An asparagine on a helix of the target sits at the center of this binding site, where two heavy-chain loops of an antibody meet. Charged side chains flank it, and a hydrophobic patch lies nearby. The target is a type II toxin-antitoxin system RelE/ParE family toxin from Bacillales, and the binder is an antibody Fv. All structures and binding effects described here are computed, not measured.

Target sequence: MPEYKVKIRKPAAKYYEKLPAKLKNKVKDVINQLRENPYAIPNVKPLEGSEHDDFRIRIGSLRLLYRIQNNTLIIIVLDLGPRGDIYK

Starting design: VH: QVQLVQSGAEVKKPGASVKVSCKAFGYTFTAYRMHWVRQAPGQGLEWVGWIRPSNGGTNYAQKFQGRVTMTRDTSISTAYMELSRLRSDDTAVYYCARLDFITNALDIWGQGTMVTVSS VL: DIQMTQSPSSVSASVGDRVTIACRASESVDDYLNWYQQRPGKAPQLLIYAADTLESGVPSRFSGSGSGTDFTLTINSLQPEDFATYYCQQNDRYPVTFGGGTKLEIK

The two are predicted to dock like this:
């Protein structure tokens, strides 16, 4: 498997740094898994109509939007994703 | 509870080999590289090398090339470091430590394994 | 190989003091510079990564600065638990290298 570089866009990095420790550990684990094999994680949804290989994944209540380009994993968005109700 | 738990202290004679284990808990073992770092008594930290658990690939510091072998068993989330042809100056605490690619840093360390090499 | 030079090798200080520890790389490592704290008898713990970013749970009295070759760790208002050895470490290229350490002792 090729070794991917990781880049994190500034807004996503800022959001990540403010996460509670338990949730930060979950995000960390997912990003490291994606770096090892960006295509091995189940339930990944590609974004339709993108000019790039863009994907989204859910991490608990969070959404992660990422791109795979030129052996680089780019973390574009990390935010609180929508839920069916507002409390979980 | 992300943690690394290492095997117990070892006492060896010069010329022998030692194999230290490092078991990972609470995270995806194959997602992170495992580094080995040693510390001689009263001295600083010295990088030994790393293993990539997903495929077994390794990178060793030149000083240890030919004497160190790093392996892993992904079924039990355990990394190993074996050092052969031991000498008294290999006496050190040997640490395993996980590399996190977000921070590009060793964010979780094992408790250390004392290896003593004496006649 | 990139050599990491820490100064001072030891420093004696009192609770409440401000301490600055320097780390110099023999070649630019951009911001791929980490700081670790090692309390006596314990494993090292990550303190600062990317030169200036505090690891989760690290008190705000710690700060890091610098890029390229010259880096600084600063501890404002020392606490008893801060008496430890501090190591810088570059992870820009292999082999990974550490500074020689700075032992911070109570005066």
């Amino acid at each position: 498997m090729p070794e991917y570089k990781v880049k994190i866009r500034k807004p996503a990095a800022k959001y990540y740094e403010k996460l509670p420790a338990k949730l930060k550990n979950k995000v960390k684990d997912v990003i490291n898994q994606l770096r090892e094999n960006p295509y091995a994680i189940p339930n990944v949804k590609p974004l339709e109509g993108s000019e790039h290989d863009d994907f989204r994944i859910r991490i608990g209540s969070l959404r992660l939007l990422y791109r795979i380009q030129n052996n680089t994993l780019i973390i574009i968005v990390l935010d609180l994703g929508p839920r069916g109700d507002i409390y979980k | 509870q992300v943690q690394l738990v290492q095997s117990g202290a070892e006492v060896k004679k010069p010329g022998a080999s030692v194999k230290v284990s490092c078991k990972a808990f609470g995270y995806t073992f194959t997602a992170y590289r495992m580094h080995w770092v040693r510390q001689a008594p009263g001295q600083g930290l010295e990088w030994v090398g790393w293993i990539r658990p997903s495929n077994g690939g390794t990178n060793y510091a030149q000083k240890f090339q030919g004497r160190v072998t790093m392996t892993r068993d992904t079924s039990i989330s355990t990394a190993y470091m074996e050092l052969s042809r031991l000498r008294s100056d290999d006496t050190a605490v040997y640490y395993c430590a996980r590399l996190d690619f977000i921070t590009n840093a060793l964010d979780i360390w094992g408790q250390g394994t004392m290896v003593t090499v004496s006649s | 190989d990139i050599q990491m030079t820490q100064s001072p090798s030891s420093v004696s200080a009192s609770v409440g003091d401000r301490v600055t520890i320097a780390c110099r790389a023999s070649e630019s490592v951009d911001d791929y510079l980490n700081w670790y704290q090692q309390r006596p008898g314990k494993a090292p713990q990550l303190l600062i990564y990317a030169a200036d970013t505090l690891e989760s749970g690290v008190p705000s009295r710690f700060s890091g600065s610098g890029s390229g070759t010259d880096f600084t760790l600063t501890i404002n208002s020392l606490q008893p638990e801060d008496f430890a050895t501090y190591y810088c470490q570059q992870n820009d290229r292999y082999p990974v290298t550490f500074g020689g350490g700075t032992k911070l002792e109570i005066k």

Binder residues are marked HC for the heavy chain or LC for the light chain, and unmarked residues belong to the target. Numbering is sequential along each chain. Each trial is compared with the reference, the best design so far, which is initially the starting design.

Trial 1 makes LC Y32E, and predicted binding is reduced. In the reference, LC Tyr32 of CDR-L1 has no steady contact with the target. The glutamate variant cannot be placed reliably on the target, so the contacts leave the cost of trading a ring for a negative charge unexplained.

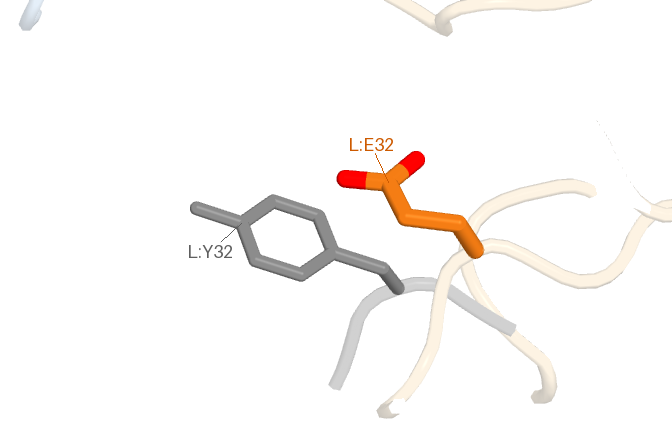
LC Y32E is shown with the old side chain gray and the new one orange; target residues, blue in close-ups, are too distant to appear here. Each close-up shows one of several predicted models, with close polar atoms joined by dashes; a bond that most other predictions lack is treated as absent in the text.

Trial 2 combines HC T103I with LC D52S and comes out behind in the prediction. Neither HC Thr103 in CDR-H3 nor LC Asp52 in CDR-L2 touches the target consistently. The variant's binding geometry is uncertain, and neither mutation can be singled out.

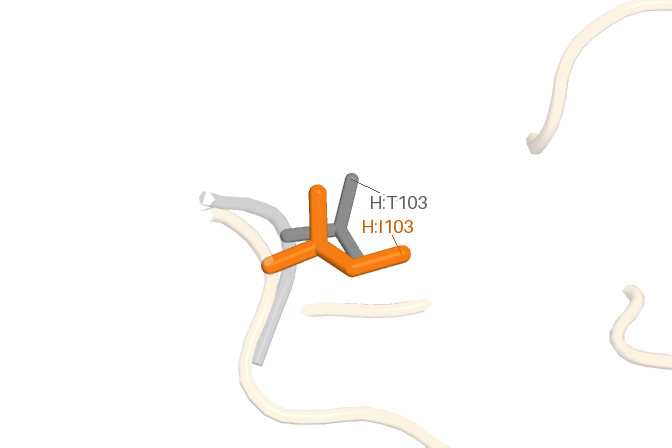
HC T103I is shown, with no target residue near enough to draw.

In trial 3, HC R52Y is computed to be unfavorable. HC Arg52 in CDR-H2 forms a salt bridge with Glu36 on the target helix. No dependable model shows where the tyrosine sits, but a neutral ring cannot preserve that charge pair, which plausibly explains the loss.

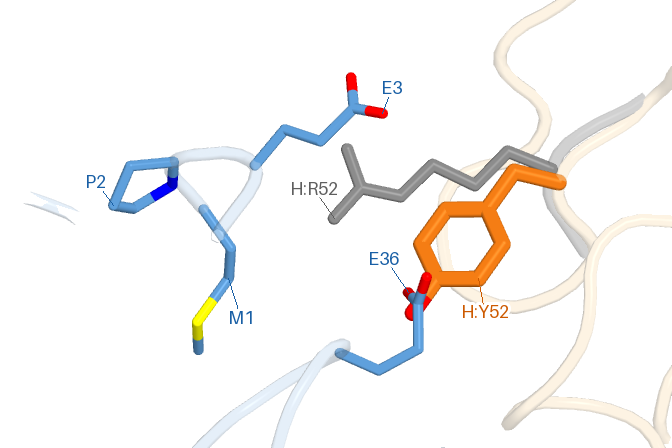
HC R52Y is overlaid on the reference pose beside target Met1, Pro2, Glu3 and Glu36.

Trial 4 introduces HC T28K, with a strongly negative predicted effect. HC Thr28 in CDR-H1 hydrogen-bonds to Asp29 through both backbone and side chain, and rests against Gln33. Lysine might seem a natural partner for aspartate, yet its long side chain may be unable to reproduce the short reach of the hydroxyl. The variant has no well-defined pose to confirm this.

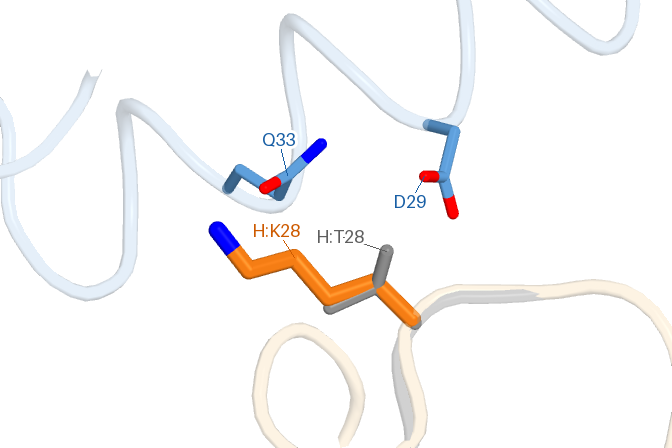
HC T28K is overlaid on the reference pose beside target Asp29 and Gln33.

Trial 5 pairs HC A31H with HC S54A, and predicted binding is reduced. HC Ala31 in CDR-H1 lies against Asn32 and Gln33, while HC Ser54 in CDR-H2 hydrogen-bonds to Glu36. The mutations put a polar ring at the first site and remove the hydroxyl from the second. Either could be responsible, and the new contacts are unresolved.

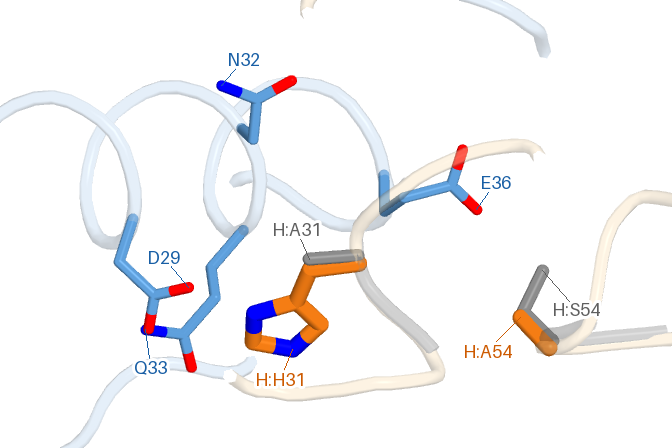
HC A31H and HC S54A are overlaid on the reference pose with target Asp29, Asn32, Gln33 and Glu36.

Trial 6, HC A31S with HC R52K, comes out far behind in the prediction. Both mutations look conservative: serine adds only a hydroxyl beside Asn32 and Gln33, and lysine keeps the positive charge facing Glu36. Lysine, however, lacks the broad hydrogen-bonding edge of arginine. That may matter, but no reliable complex emerges and the two effects cannot be separated.

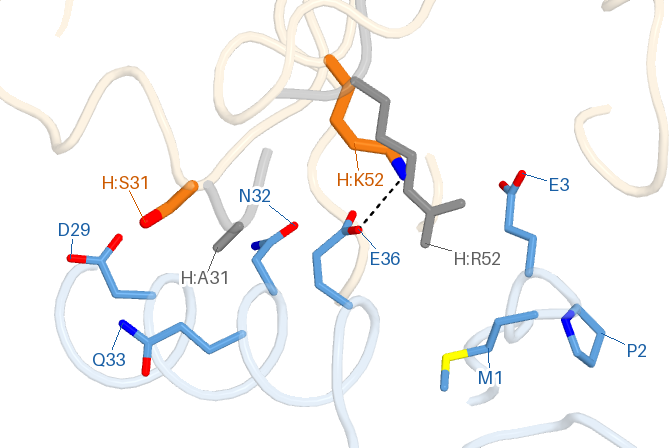
HC A31S and HC R52K are shown among target residues including Glu3, Asn32, Gln33 and Glu36.

In trial 7, HC Y32R is computed to be highly unfavorable. HC Tyr32 in CDR-H1 lies against Asp29 and Asn32 and hydrogen-bonds to both the backbone and side chain of Asp29. The arginine variant finds no convincing placement. A complementary charge is apparently a poor substitute for a rigid ring that holds a hydroxyl in position.

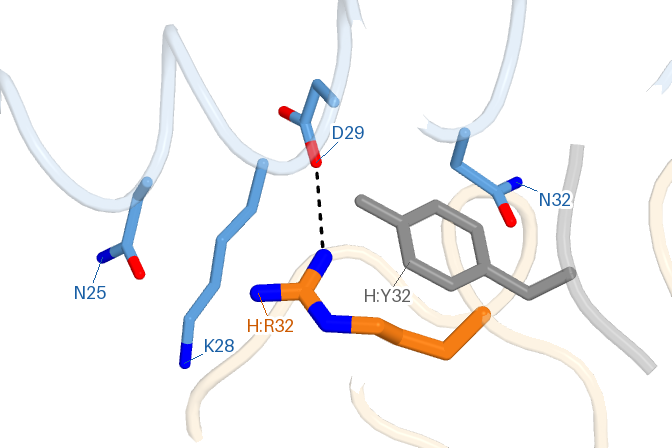
HC Y32R is shown with target Asn25, Lys28, Asp29 and Asn32.

Trial 8 makes HC Y27K together with HC Y32R, and predicted binding is greatly reduced. HC Tyr27, also in CDR-H1, only grazes Asp29, and the variant's pose is again uncertain. Since HC Y32R is very costly alone, this result says little about HC position 27.

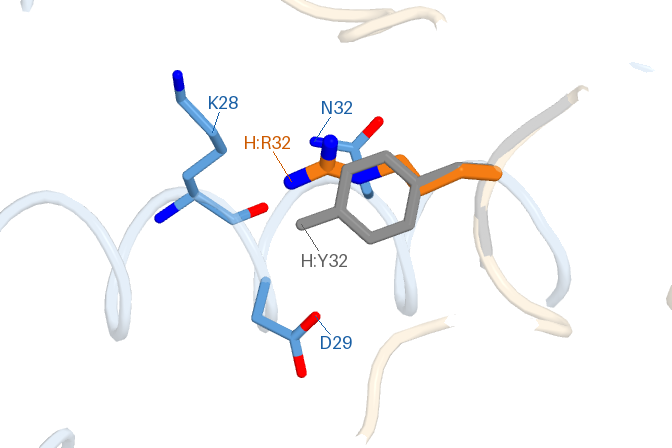
HC Y32R is overlaid on the reference pose with target Lys28, Asp29 and Asn32.

For HC A31N, in trial 9, the predicted effect is strongly negative. A polar amide replaces the methyl group that touches Asn32 and Gln33. Burying an amide without suitable hydrogen-bond partners can be costly, although this remains a guess without a trustworthy model of the complex.

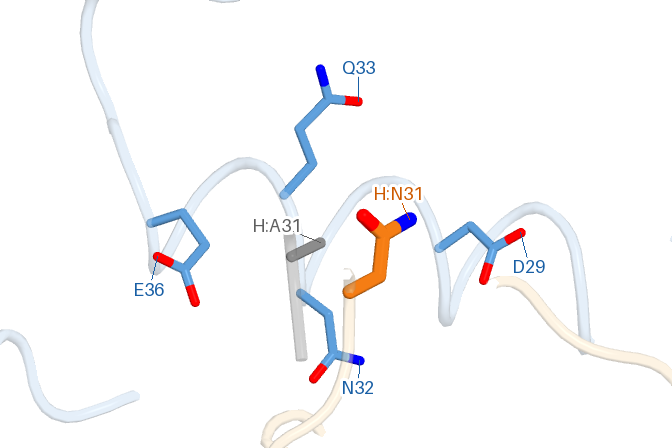
HC A31N is shown with target Asp29, Asn32, Gln33 and Glu36.

Trial 10 combines HC F101S with HC T103A and comes out ahead in the prediction. HC Phe101 in CDR-H3 rests on Asn32 and Arg35, with a backbone hydrogen bond to Asn32. Serine keeps that bond, still touches Arg35, and adds side-chain hydrogen bonds to both residues. HC Ala103, like the threonine, makes no steady contact.

Elsewhere, HC Arg33 gains a salt bridge to Glu36, HC Arg52 settles against the same glutamate, and LC Ser56 hydrogen-bonds to Lys24. HC Ala31 loses contact with Asn32, and HC Ser54 loses its bond to Glu36. A hydroxyl probably suits this polar surface better than a phenyl ring, but neither mutation is tested alone. Both are carried into the new reference.

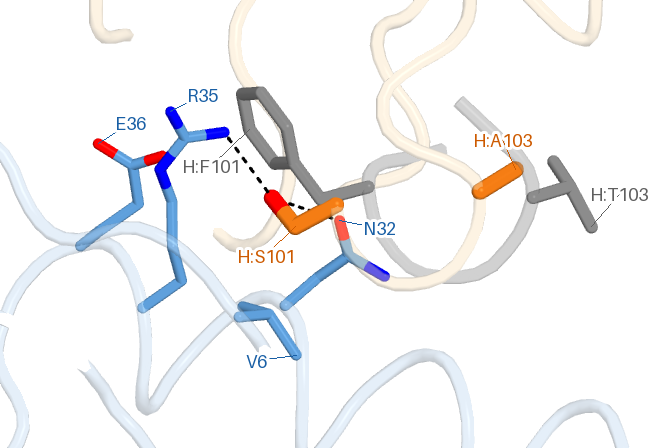
HC F101S and HC T103A are shown with target Val6, Asn32, Arg35 and Glu36.

Trial 11 makes HC A31Y, and predicted binding is improved. Where alanine now touches only Gln33, tyrosine spans Asp29 and Gln33, a helical turn apart. HC Ser101 gains packing against Asn32 and HC Asn104 bonds to Arg35, while HC Thr28 loses a hydrogen bond to Asp29. The ring seems to cover surface that a short side chain cannot reach. Bulk alone thus seems unlikely to explain the asparagine result, although that trial uses a different reference. HC Tyr31 is kept.

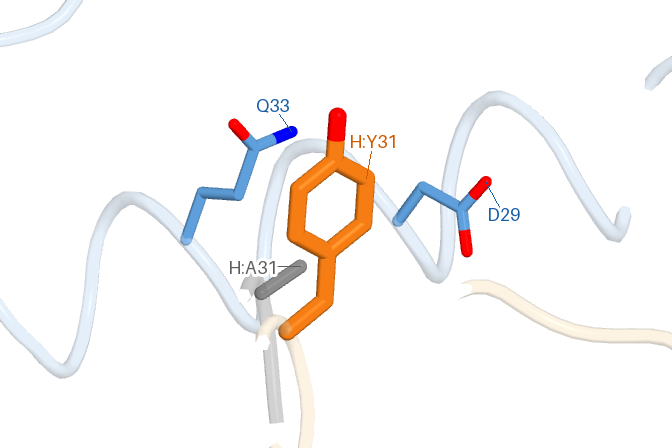
HC A31Y is shown with target Asp29 and Gln33.

In trial 12, HC I102F is computed to be favorable. HC Ile102 in CDR-H3 contacts Tyr16, Val27, Lys28 and Ile31. Phenylalanine gives up Lys28 but keeps the others and reaches Ile8 on a strand. The larger side chain probably fills this hydrophobic patch better, enough to outweigh the loss of the bond between HC Asn104 and Arg35. The mutation joins the reference.

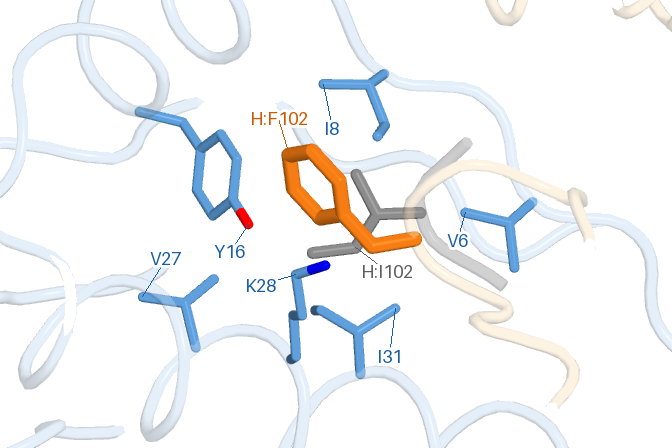
HC I102F is shown with target Val6, Ile8, Tyr16, Val27, Lys28 and Ile31.

Trial 13 introduces HC R33I and comes out far behind in the prediction. HC Arg33 in CDR-H1 forms salt bridges with Glu3 and Glu36, despite lying near the positive Arg35. Isoleucine merely brushes Glu3. Although HC Arg52 picks up a salt bridge to Glu3, neither this nor relief from the like charge appears to repay the loss.

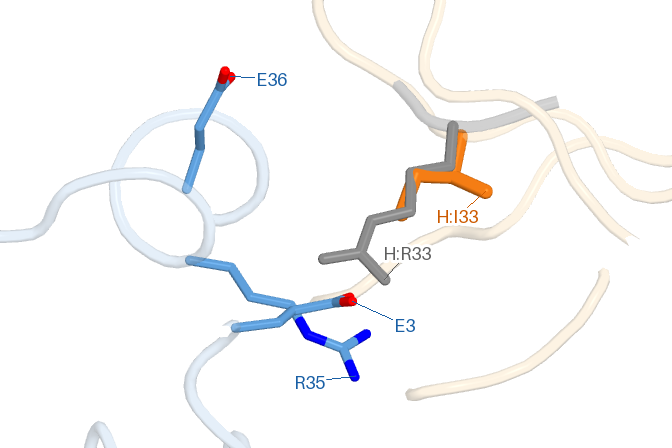
HC R33I is shown with target Glu3, Arg35 and Glu36.

With LC T53H, in trial 14, predicted binding is essentially unchanged. LC Thr53 in CDR-L2 scarcely reaches Glu17, whereas histidine hydrogen-bonds to it. LC Glu55 also gains a salt bridge with Lys28, but LC Tyr49 loses its own bond to Glu17. The exchanges appear to cancel, and the reference keeps threonine.

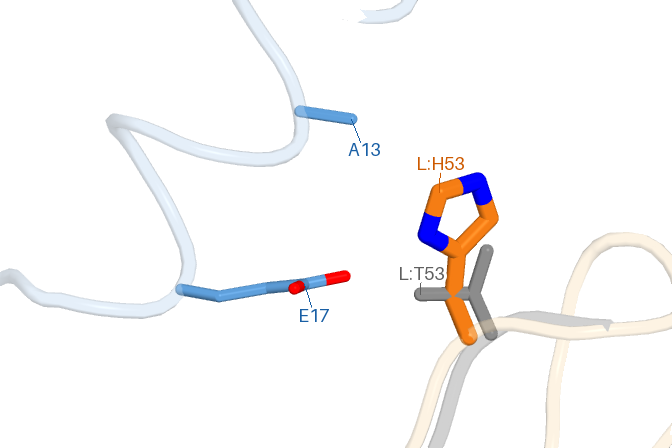
LC T53H is shown with target Ala13 and Glu17.

Trial 15 pairs HC Y31F with HC Y32S, and the predicted effect is strongly negative. HC Phe31 still touches Asp29 and gains a backbone bond to Asn32, but leaves Gln33. HC Ser32 only skims Asn32, losing the tyrosine's packing along the helix and its bonds to Asp29. CDR-H3 finds new contacts with Ala13, Tyr16 and Arg35, but HC Asp100 and the backbone of HC Ser101 lose their bonds to Asn32, and HC Arg33 loses its bridge to Glu36. Given trial 7, removal of HC Tyr32 is the likelier cause, though both mutations may contribute.

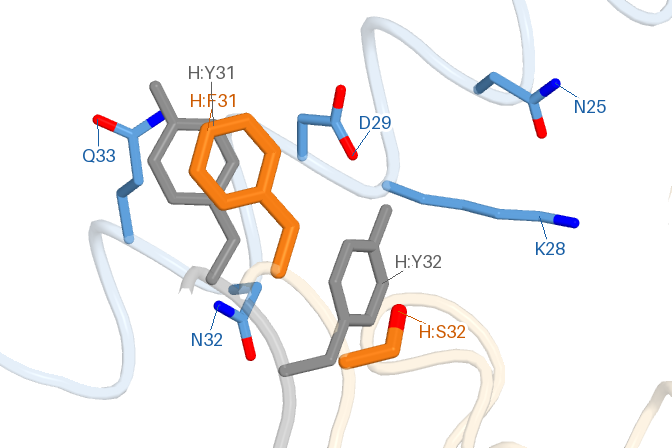
HC Y31F and HC Y32S are shown with target Asn25, Lys28, Asp29, Asn32 and Gln33.

The best design is the reference from trial 12, carrying HC A31Y, HC F101S, HC I102F and HC T103A. It comes out far ahead of the start in the prediction, and its interface is modelled with confidence.

Final design: VH: QVQLVQSGAEVKKPGASVKVSCKAFGYTFTYYRMHWVRQAPGQGLEWVGWIRPSNGGTNYAQKFQGRVTMTRDTSISTAYMELSRLRSDDTAVYYCARLDSFANALDIWGQGTMVTVSS VL: DIQMTQSPSSVSASVGDRVTIACRASESVDDYLNWYQQRPGKAPQLLIYAADTLESGVPSRFSGSGSGTDFTLTINSLQPEDFATYYCQQNDRYPVTFGGGTKLEIK

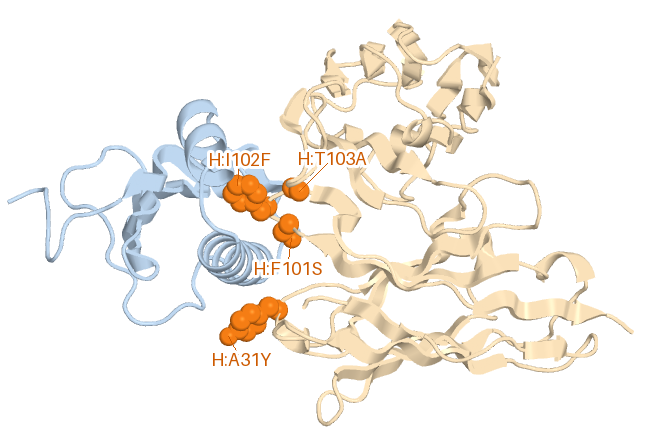
The final complex shows the target in pale blue and the binder in pale orange, with side chains that differ from the start as orange spheres.

The predictions favor a binder that matches each part of the surface around Asn32. An aromatic side chain at HC 102 suits the patch formed by Ile8, Tyr16, Val27 and Ile31. Tyrosines at HC 31 and HC 32 cover the helix near Asp29, the latter also supplying hydrogen bonds. Serine at HC 101, tested only alongside HC Ala103, complements Asn32 and Arg35.

Charge pairs surround this center in the model: HC Arg33 meets Glu3 and Glu36, HC Arg52 meets Glu36, and HC Asp100 and HC Asp107 meet Lys28. Light-chain aspartates, not varied here, pair with Lys5 and Lys7, against which LC Tyr32 also rests in the final complex. The predictions argue against replacing HC Tyr32, HC Arg33 or HC Arg52, and against lysine at HC 28, asparagine at HC 31 or glutamate at LC 32. Near Asp29 in particular, they favor ring packing and well-placed hydroxyls over added positive charge.